Engineer: The target is a TonB-dependent receptor plug domain-containing protein from Polynucleobacter, possibly just one domain of it.

Its sequence: MLIKRSYLPLCLFFALPPLLAQGAEPLQFDCHRTERGYSEDYVLVVVPASKTQLKPKVYVDGRDLDQSDAGGHQEVKSVVVTSPSILIAIDAKFDPETVEGVFYSAGTAATQITLNRTNGVLKKIETIKGGILGATVGEGTKTYEEQCSPSKLN

The starting design, an 86-residue helical minibinder: SEEELRKELREKIKEIDPDNVKDFVRELIKESPISKSVILFAIMVAAVVNGADPDIVEELLKESGLPNPEKLFERIISLRDWYRKR

Folding the sequences together gives this model.
């Protein structure tokens, strides 16, 4: 009954839902990362702030990036969605910890993500200072490029 | 100094070849004055982050003689997951 759908939305109200949906709707992307000898596919879900959800949310393979564990806290600080791009800022702090007799200081990891919605290129800029990650994988700033495409929400 | 030696270790870790982790680890331990537990933990985290097979890393931890290799392995994997999927 496609003709019935065309006739049901007679008023300007029907024209508004697509605009409101863009501002509030979750966005899903299938992303691919390739490094030397290693590749990974993952699903990125971005939920911008709205009237019903004041804090934005970001999920990777269903995992909420606002997370706490025994070693630290990660928080999505901001999500900005525009027609050409999605900008995500993520901060992580790692508490001091001792692993089998070895002490690791507090540390931080800051990640900035820019997803170009026109061509699907996702850039990550990650800065690690101190902590268990700094002592193991190294301090400093690294840049990653990944390829993403929009996909259907489940 | 310990800081300088840890800096050298971090530079060596960047050279890890996931397909040759076992030989790389054994050679690095022989050359480094830093304690075995610090070296092995850093190497294993860096290795899995760069795509080394976790089963090989677990085997190496069990062979290492370090206490509680299962707990170390669990922490190594959790750090990899944080680093890769953050």
């Amino acid at each position: 009954m496609l003709i019935k759908r065309s006739y049901l939305p007679l008023c300007l109200f029907f024209a508004l839902p697509p605009l409101l949906a863009q501002g509030a709707e979750p966005l899903q992307f299938d992303c691919h990362r390739t490094e030397r000898g290693y590749s990974e596919d993952y699903v990125l879900v971005v939920v911008p702030a709205s009237k019903t959800q004041l804090k934005p949310k970001v999920y990777v393979d269903g995992r909420d990036l606002d997370q706490s564990d025994a070693g630290g806290h990660q928080e999505v600080k901001s999500v900005v969605v525009t027609s050409p791009s999605i900008l995500i800022a993520i901060d992580a702090k790692f508490d001091p910890e001792t692993v089998e007799g070895v002490f690791y200081s507090a540390g931080t990891a800051a990640t900035q993500i820019t997803l170009n919605r026109t061509n699907g290129v996702l850039k990550k800029i990650e800065t690690i200072k101190g902590g268990i990650l700094g002592a193991t994988v190294g301090e400093g700033t690294k840049t990653y490029e990944e390829q993403c495409s929009p996909s259907k929400l489940n | 100094s310990e800081e300088e030696l840890r800096k050298e270790l971090r530079e060596k870790i960047k050279e890890i070849d996931p397909d040759n982790v076992k030989d790389f680890v054994r050679e690095l331990i022989k050359e480094s004055p830093i304690s075995k537990s610090v070296i092995l933990f850093a190497i294993m985290v860096a290795a899995v982050v760069n795509g080394a097979d976790p089963d090989i890393v677990e085997e190496l931890l069990k062979e290492s003689g370090l206490p509680n290799p299962e707990k170390l392995f669990e922490r190594i994997i959790s750090l990899r997951d944080w680093y890769r999927k953050r």

What is the site like?

Analyst: Target strands and loops adjoin a short helical stretch, Ile132 to Val137. Hydrophobic side chains such as Phe94 and Val99 lie among acidic ones, including Glu97, Glu100 and Glu126. The binder faces them with helices 1, 3 and 5 and nearby loops. All structures and binding outcomes here are computational estimates, and none has been measured.

Engineer: The first round makes Lys14Glu in helix 1 and Leu72Val in helix 5. What happens?

Analyst: The modelled interaction gets much stronger. Lys14 has no steady partner, whereas glutamate forms a salt bridge with target Arg36. Leu72 rests against target Glu100, and the shorter valine also meets Val99. Charge pairing and a closer hydrophobic fit could both contribute. Both mutations carry forward into the parent, the best design so far.

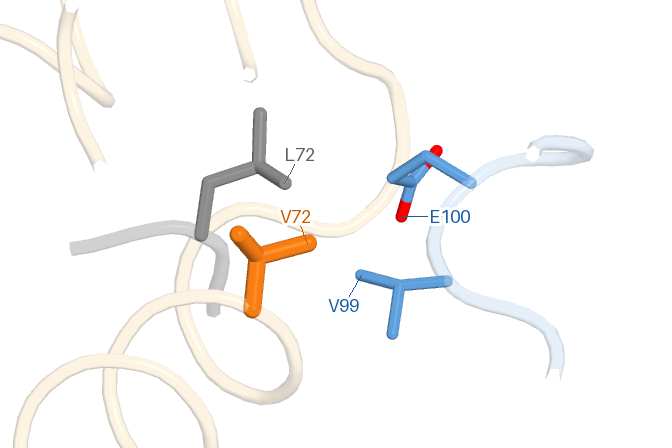
Leu72Val beside target Val99 and Glu100, with the old side chain gray, the new one orange and target residues blue. These views use one predicted model apiece and draw its polar contacts as dashes; the text follows the consensus of the predictions, so the two can differ.

Engineer: What about Arg10Gly in helix 1, Leu79Gln in helix 5 and Arg86Ala at the C-terminus?

Analyst: They are predicted to be very harmful, and the binder cannot be placed reliably. In the parent, Arg10 hydrogen-bonds to the backbone of target Ala135 and Thr136, Leu79 lies against target Ile132 and Leu133, and Arg86 pairs with target Glu126. Any of these could be missed. The parent stays.

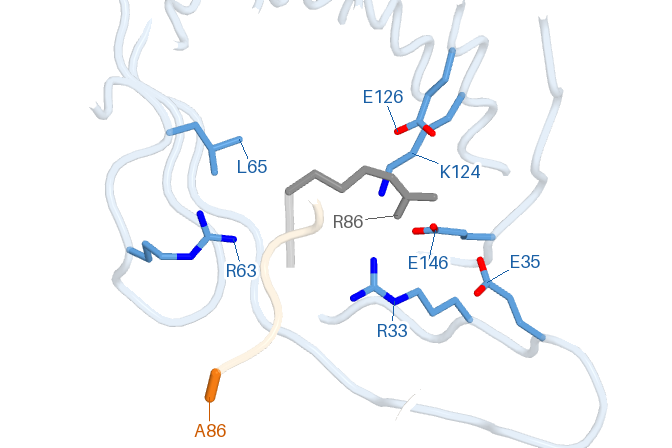
Arg86Ala near target Lys124 and Glu126, with the variant laid onto the parent's pose.

Engineer: And Glu14Phe, with Val48Ala and Val49Ile in helix 3?

Analyst: That is predicted to be harmless, with no real gain, so the parent stays. Phenylalanine loses the salt bridge but still touches target Arg36. Alanine only grazes target Thr136, which Val48 covers, and isoleucine keeps Val49's contact with target Val137. The salt bridge therefore seems dispensable in this combination.

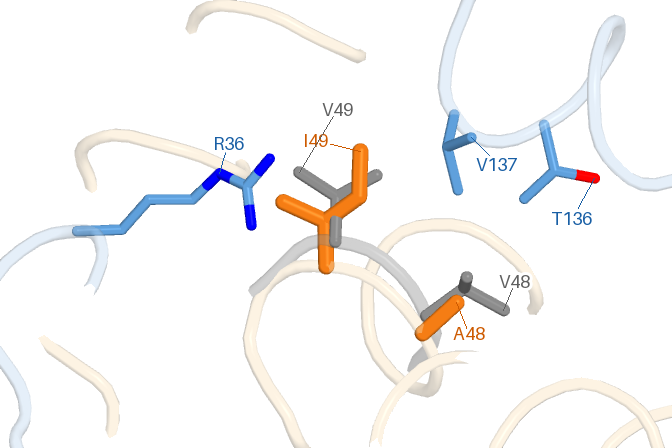
Val49Ile and Val48Ala with target Arg36, Thr136 and Val137.

Engineer: How do Met44Leu in helix 3 and Arg84Asp and Lys85Leu near the C-terminus fare?

Analyst: The variant underperforms badly in silico and is dropped. Met44 reaches target Tyr104 and Ile132, but the shorter, branched leucine finds no steady partner. Backbone hydrogen bonds from Arg84 to target Arg33 and from Lys85 to target Arg63 also go. Asp84 forms salt bridges with both arginines, apparently without making up the loss.

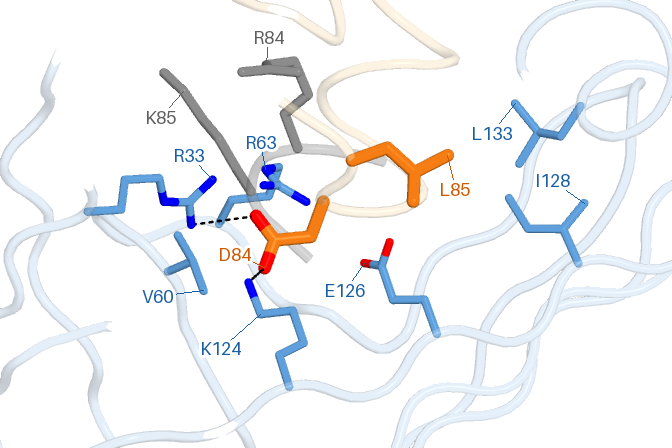
Lys85Leu and Arg84Asp near target Arg33 and Arg63, with the parent laid onto the new pose.

Engineer: Suppose Met44Leu comes with Leu79His and the loop mutation Leu66Gln?

Analyst: The modelled interaction gets far weaker, with no trustworthy arrangement, so nothing is kept. Leu66 normally leans on target Glu100. Polar replacements there and at 79, plus the loss of methionine's reach, may remove too much hydrophobic contact.

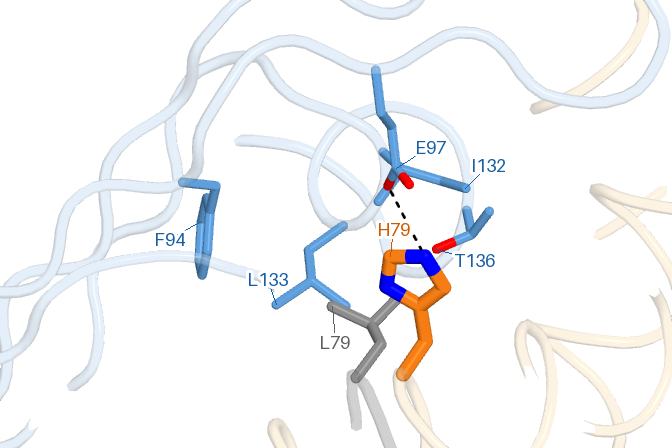
Leu79His near target Phe94, Ile132 and Leu133.

Engineer: What comes of Arg10Val, Arg86His and, in helix 5, Tyr83Met?

Analyst: A large loss is predicted, and the parent stands. Valine cannot supply Arg10's side-chain hydrogen bonds and merely brushes target Thr136. Methionine keeps Tyr83's contacts with target Leu133 and Val137 but not its hydrogen bond to Tyr144. Histidine hydrogen-bonds to target Glu126 in place of the salt bridge. The polar contacts plausibly matter collectively.

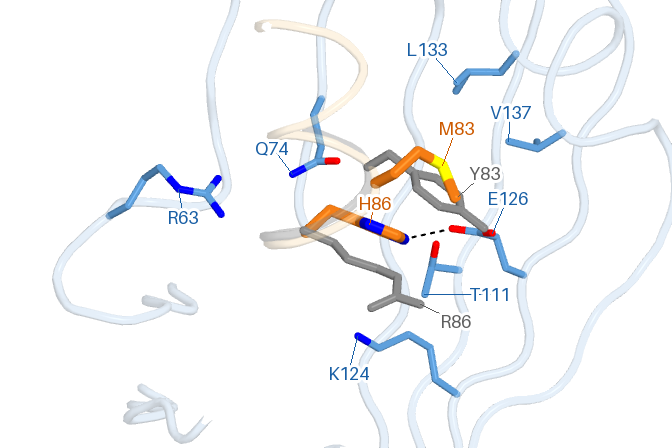
Arg86His and Tyr83Met near target Glu126, Leu133 and Val137.

Engineer: Take Val48Ala with Val72Ile and Arg80Val, the latter two in helix 5.

Analyst: These underperform by a wide margin in silico and are dropped. Ala48 loses target Thr136, and Ile72 keeps target Glu100 but loses Val99. Neither residue at 80 has a steady partner. Val48Ala is tolerated in round three, and leucine at 72 also misses Val99, so extra bulk there is a suspect, though an unproven one.

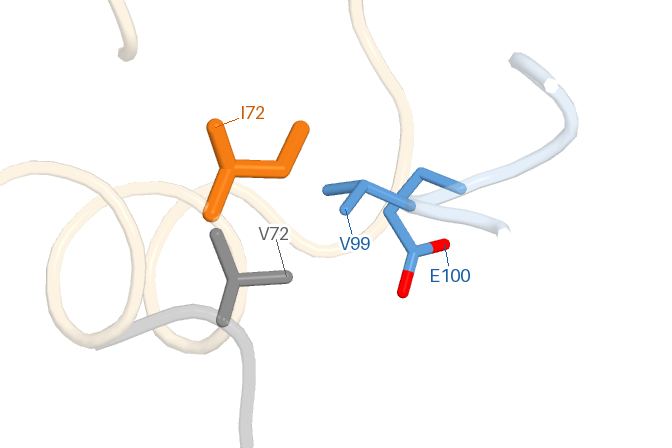
Val72Ile beside target Val99 and Glu100.

Engineer: What do Pro67Met and Asn68Ala do in the loop before helix 5?

Analyst: The modelled interaction is essentially unchanged, and the parent stays. Pro67 and Asn68 both touch target Glu100, with Asn68 hydrogen-bonding to it. Both replacements bond to Glu100 through their backbones, which suggests the main chain can do this job.

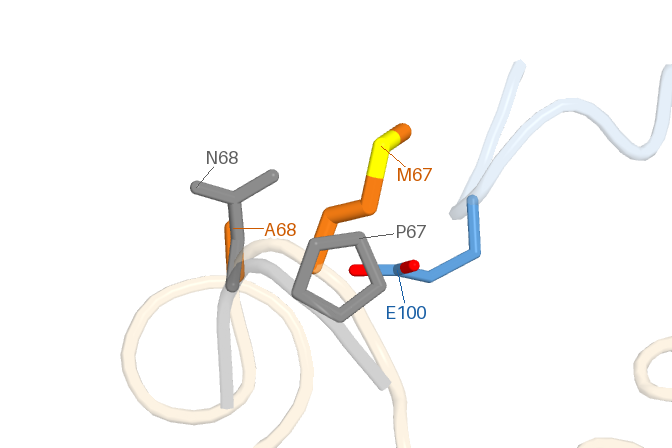
Asn68Ala and Pro67Met beside target Glu100.

Engineer: How about Arg10Lys with Arg86Glu?

Analyst: The pair is predicted to be strongly harmful and is not kept. Lysine exchanges Arg10's hydrogen bonds for one to the backbone of target Val137 and sits near target Lys142. Glu86 loses the salt bridge to target Glu126 and approaches target Glu40. Like-charge repulsion could hurt at either position.

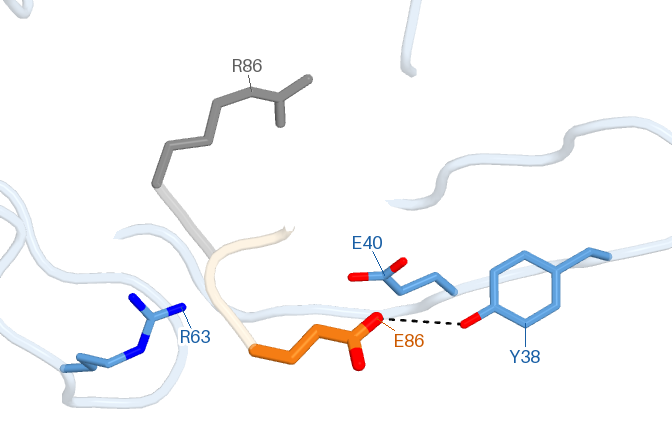
Arg86Glu near target Tyr38, Glu40 and Arg63, with the parent laid onto the new pose.

Engineer: And Leu79Gly with Asp81Ala, both in helix 5?

Analyst: In silico this falls far short of the parent, which stays, and the variant's placement is uncertain. Asp81 only skims target Arg63, so Leu79Gly is the likelier cause. Glycine offers no side chain to target Ile132 and Leu133, and it tends to loosen helices.

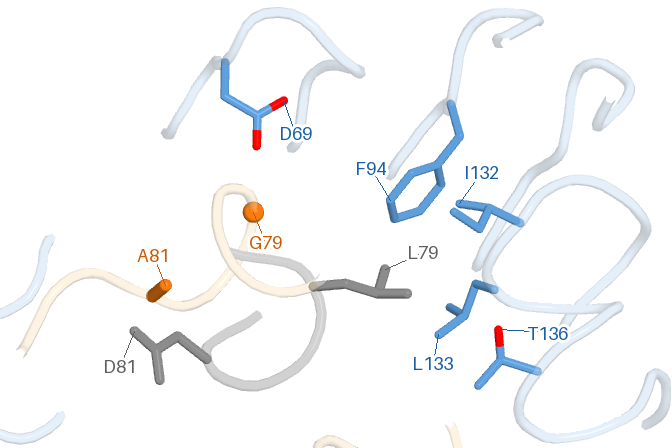
Leu79Gly and Asp81Ala near target Ile132 and Leu133, with the variant laid onto the parent's pose.

Engineer: What of Leu40Tyr in helix 3, together with Leu79His and Tyr83Leu?

Analyst: The modelled interaction weakens sharply, so they are discarded. Leu40 touches target Val99, and tyrosine adds Tyr104, Ile132 and a hydrogen bond to Glu97. His79 retains leucine's partners and adds target Gly71 and Phe94. However, Leu83 loses target Val137 and Tyr144, while binder Arg10 and Met44 shed contacts. The new contacts may come at the expense of better ones.

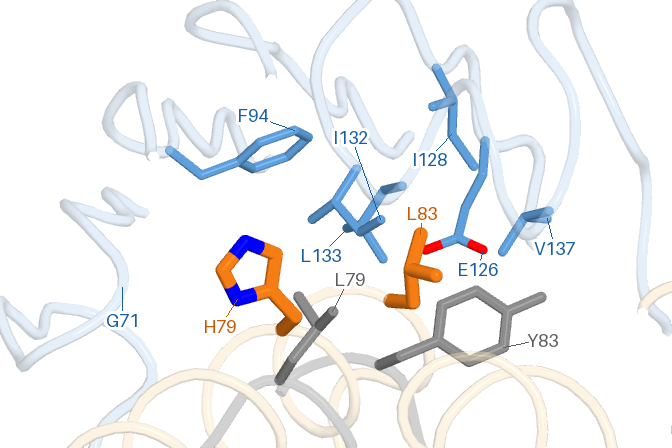
Tyr83Leu and Leu79His near target Phe94, Ile128, Ile132 and Leu133.

Engineer: Consider Leu66Arg, Arg86Glu and, in helix 5, Ser78Tyr.

Analyst: They are predicted to be very harmful, with no dependable pose, and the parent remains. Ser78 hydrogen-bonds to target Asp69, where tyrosine may be too bulky. Glu86 reverses the charge that pairs with target Glu126. Arg66 might suit Leu66's neighbour, target Glu100, but its own effect cannot be separated.

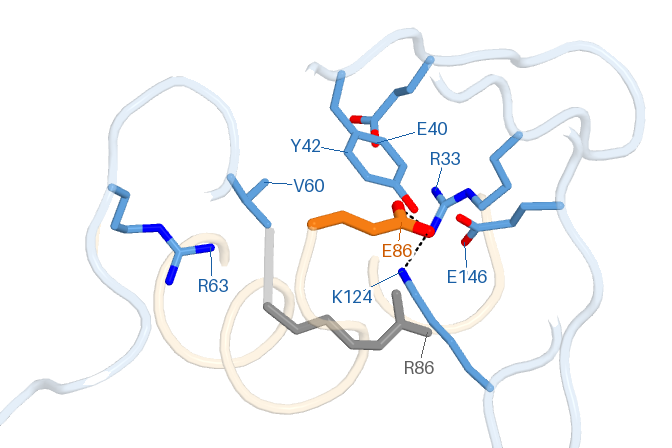
Arg86Glu near target Arg33, Glu40 and Arg63.

Engineer: What follows from Arg10His and Tyr83Ile?

Analyst: The variant underperforms heavily in silico and is dropped. His10 touches target Val137 and Gly138 without arginine's hydrogen bonds. Ile83 keeps target Leu133 and Val137 but cannot bond to Tyr144. Binder Met44 also loses its partners, so the helices may settle differently.

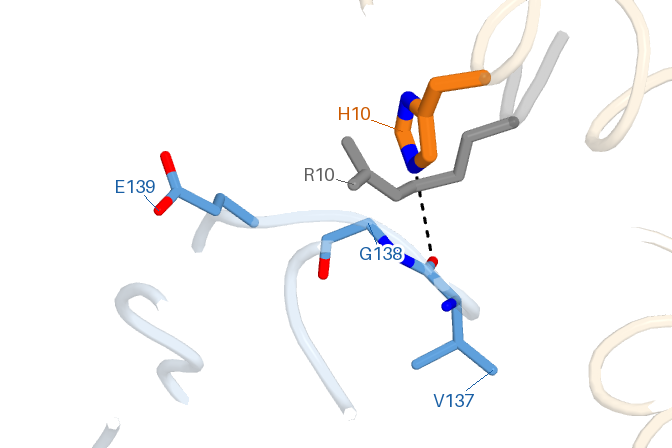
Arg10His beside target Val137, Gly138 and Glu139, with the parent laid onto the new pose.

Engineer: How does helix 5 take Arg75Ile, Leu79Phe and Tyr83Leu?

Analyst: The modelled interaction gets much weaker and the pose is unreliable, so the parent holds. Isoleucine cannot make Arg75's salt bridges to target Asp69 and Glu97. Phenylalanine may fit Leu79's space poorly, and leucine lacks Tyr83's ring and hydroxyl.

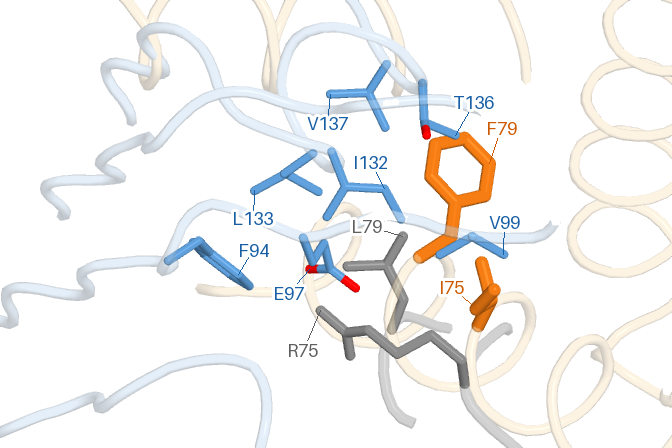
Arg75Ile and Leu79Phe near target Glu97, Ile132 and Leu133, with the variant laid onto the parent's pose.

Engineer: And Leu79Val with Arg86Tyr?

Analyst: These are predicted to be highly harmful and are not kept. The shorter valine holds target Ile132 but loses Leu133. Tyr86 trades the salt bridge with target Glu126 for a backbone hydrogen bond to target Arg63. Hydrophobicity at 79 may be insufficient without leucine's shape, though the lost charge is an equally plausible cause.

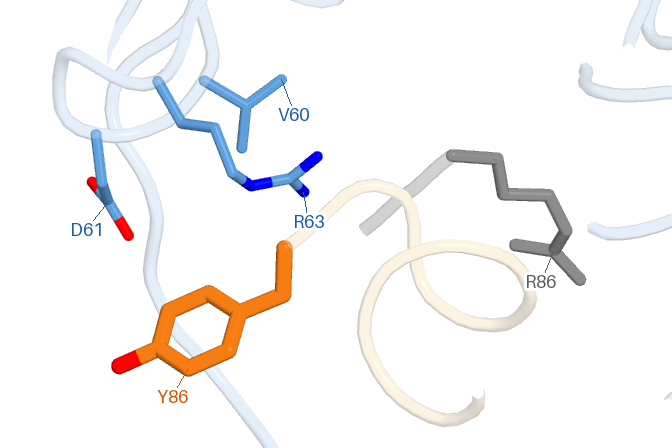
Arg86Tyr near target Val60, Asp61 and Arg63, with the parent laid onto the new pose.

Engineer: What happens with Ser37Pro, Leu40Arg and Met44Leu, all in helix 3?

Analyst: The variant underperforms severely in silico, leaving the parent in place. Ser37 grazes target Val102, while proline meets Glu100. Arg40 forms a salt bridge with target Glu100 but gives up Val99, and Leu44 again loses target Tyr104 and Ile132. A charge pair seems a poor substitute for that hydrophobic cover.

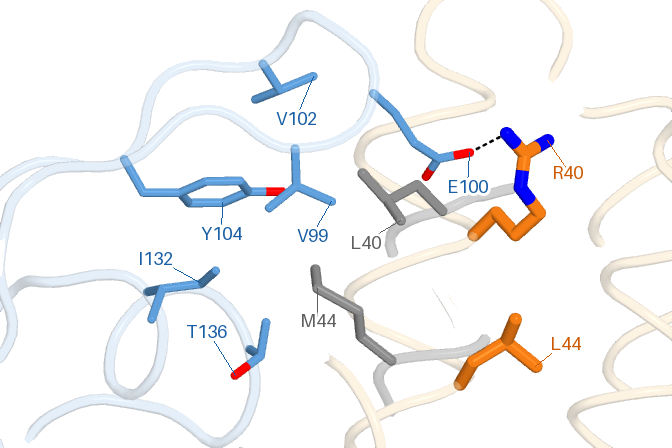
Leu40Arg and Met44Leu near target Val99, Glu100, Tyr104 and Ile132.

Engineer: What about Glu15Lys in helix 1, Ile16Met just after it and Trp82Met in helix 5?

Analyst: Together they are predicted to be helpful, and all carry forward. Trp82 hydrogen-bonds to target Gln74 and touches Ala92, Phe94 and Leu133. Methionine gives up the hydrogen bond and lies against target Gln67, Gln74 and Phe94. Lys15 just brushes target Arg36, where Glu15 has no steady contact, and neither residue at 16 engages the target. Flexible methionine may fit better, but the contacts do not clearly explain the gain.

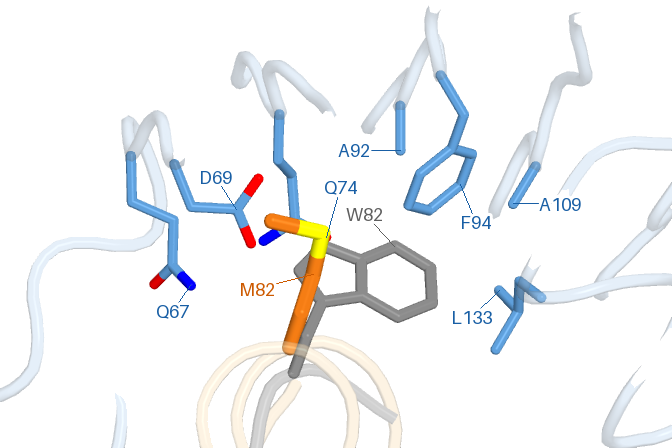
Trp82Met among target Gln67, Gln74, Ala92 and Phe94.

Engineer: Which design is best overall?

Analyst: That one, carrying Lys14Glu, Glu15Lys, Ile16Met, Leu72Val and Trp82Met. It far outperforms the start in silico, and its interface is confidently predicted.

Its sequence: SEEELRKELREKIEKMDPDNVKDFVRELIKESPISKSVILFAIMVAAVVNGADPDIVEELLKESGLPNPEKVFERIISLRDMYRKR

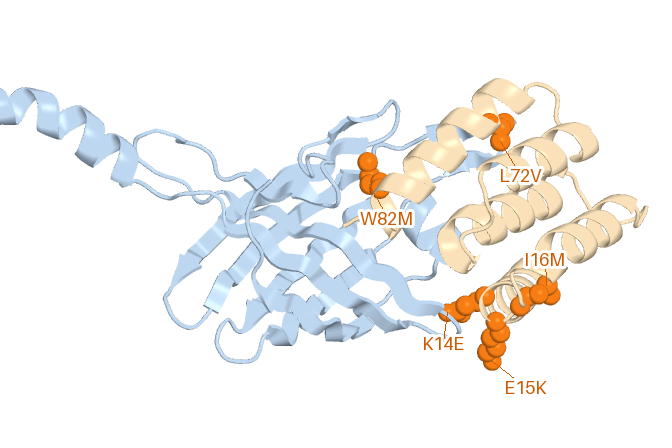
The final complex, with the target pale blue, the binder pale orange and side chains that differ from the start as orange spheres.

Engineer: So what does this target want from a binder?

Analyst: The predictions favor well-fitted hydrophobic side chains flanked by arginines, although no mutation is tested alone. Binder Leu79, Met44 and Tyr83 cover the target's helical stretch, and Leu40 and Val72 meet target Val99. Methionine at 82 accompanies a predicted gain beside target Phe94, and small, polar Ser78 suits target Asp69.

Around them, the predictions favor Arg10 against the backbone of target Ala135 and Thr136, Arg75 against target Asp69 and Glu97, and Arg86 against target Glu126. Binder positions 14, 48, 49, 67 and 68 look more forgiving.

They disfavor replacing those arginines, even with lysine at 10, changing the size or polarity of Leu79, shortening Met44 to leucine, and swapping Tyr83 for a non-aromatic side chain. New salt bridges are best avoided where they cost hydrophobic contact.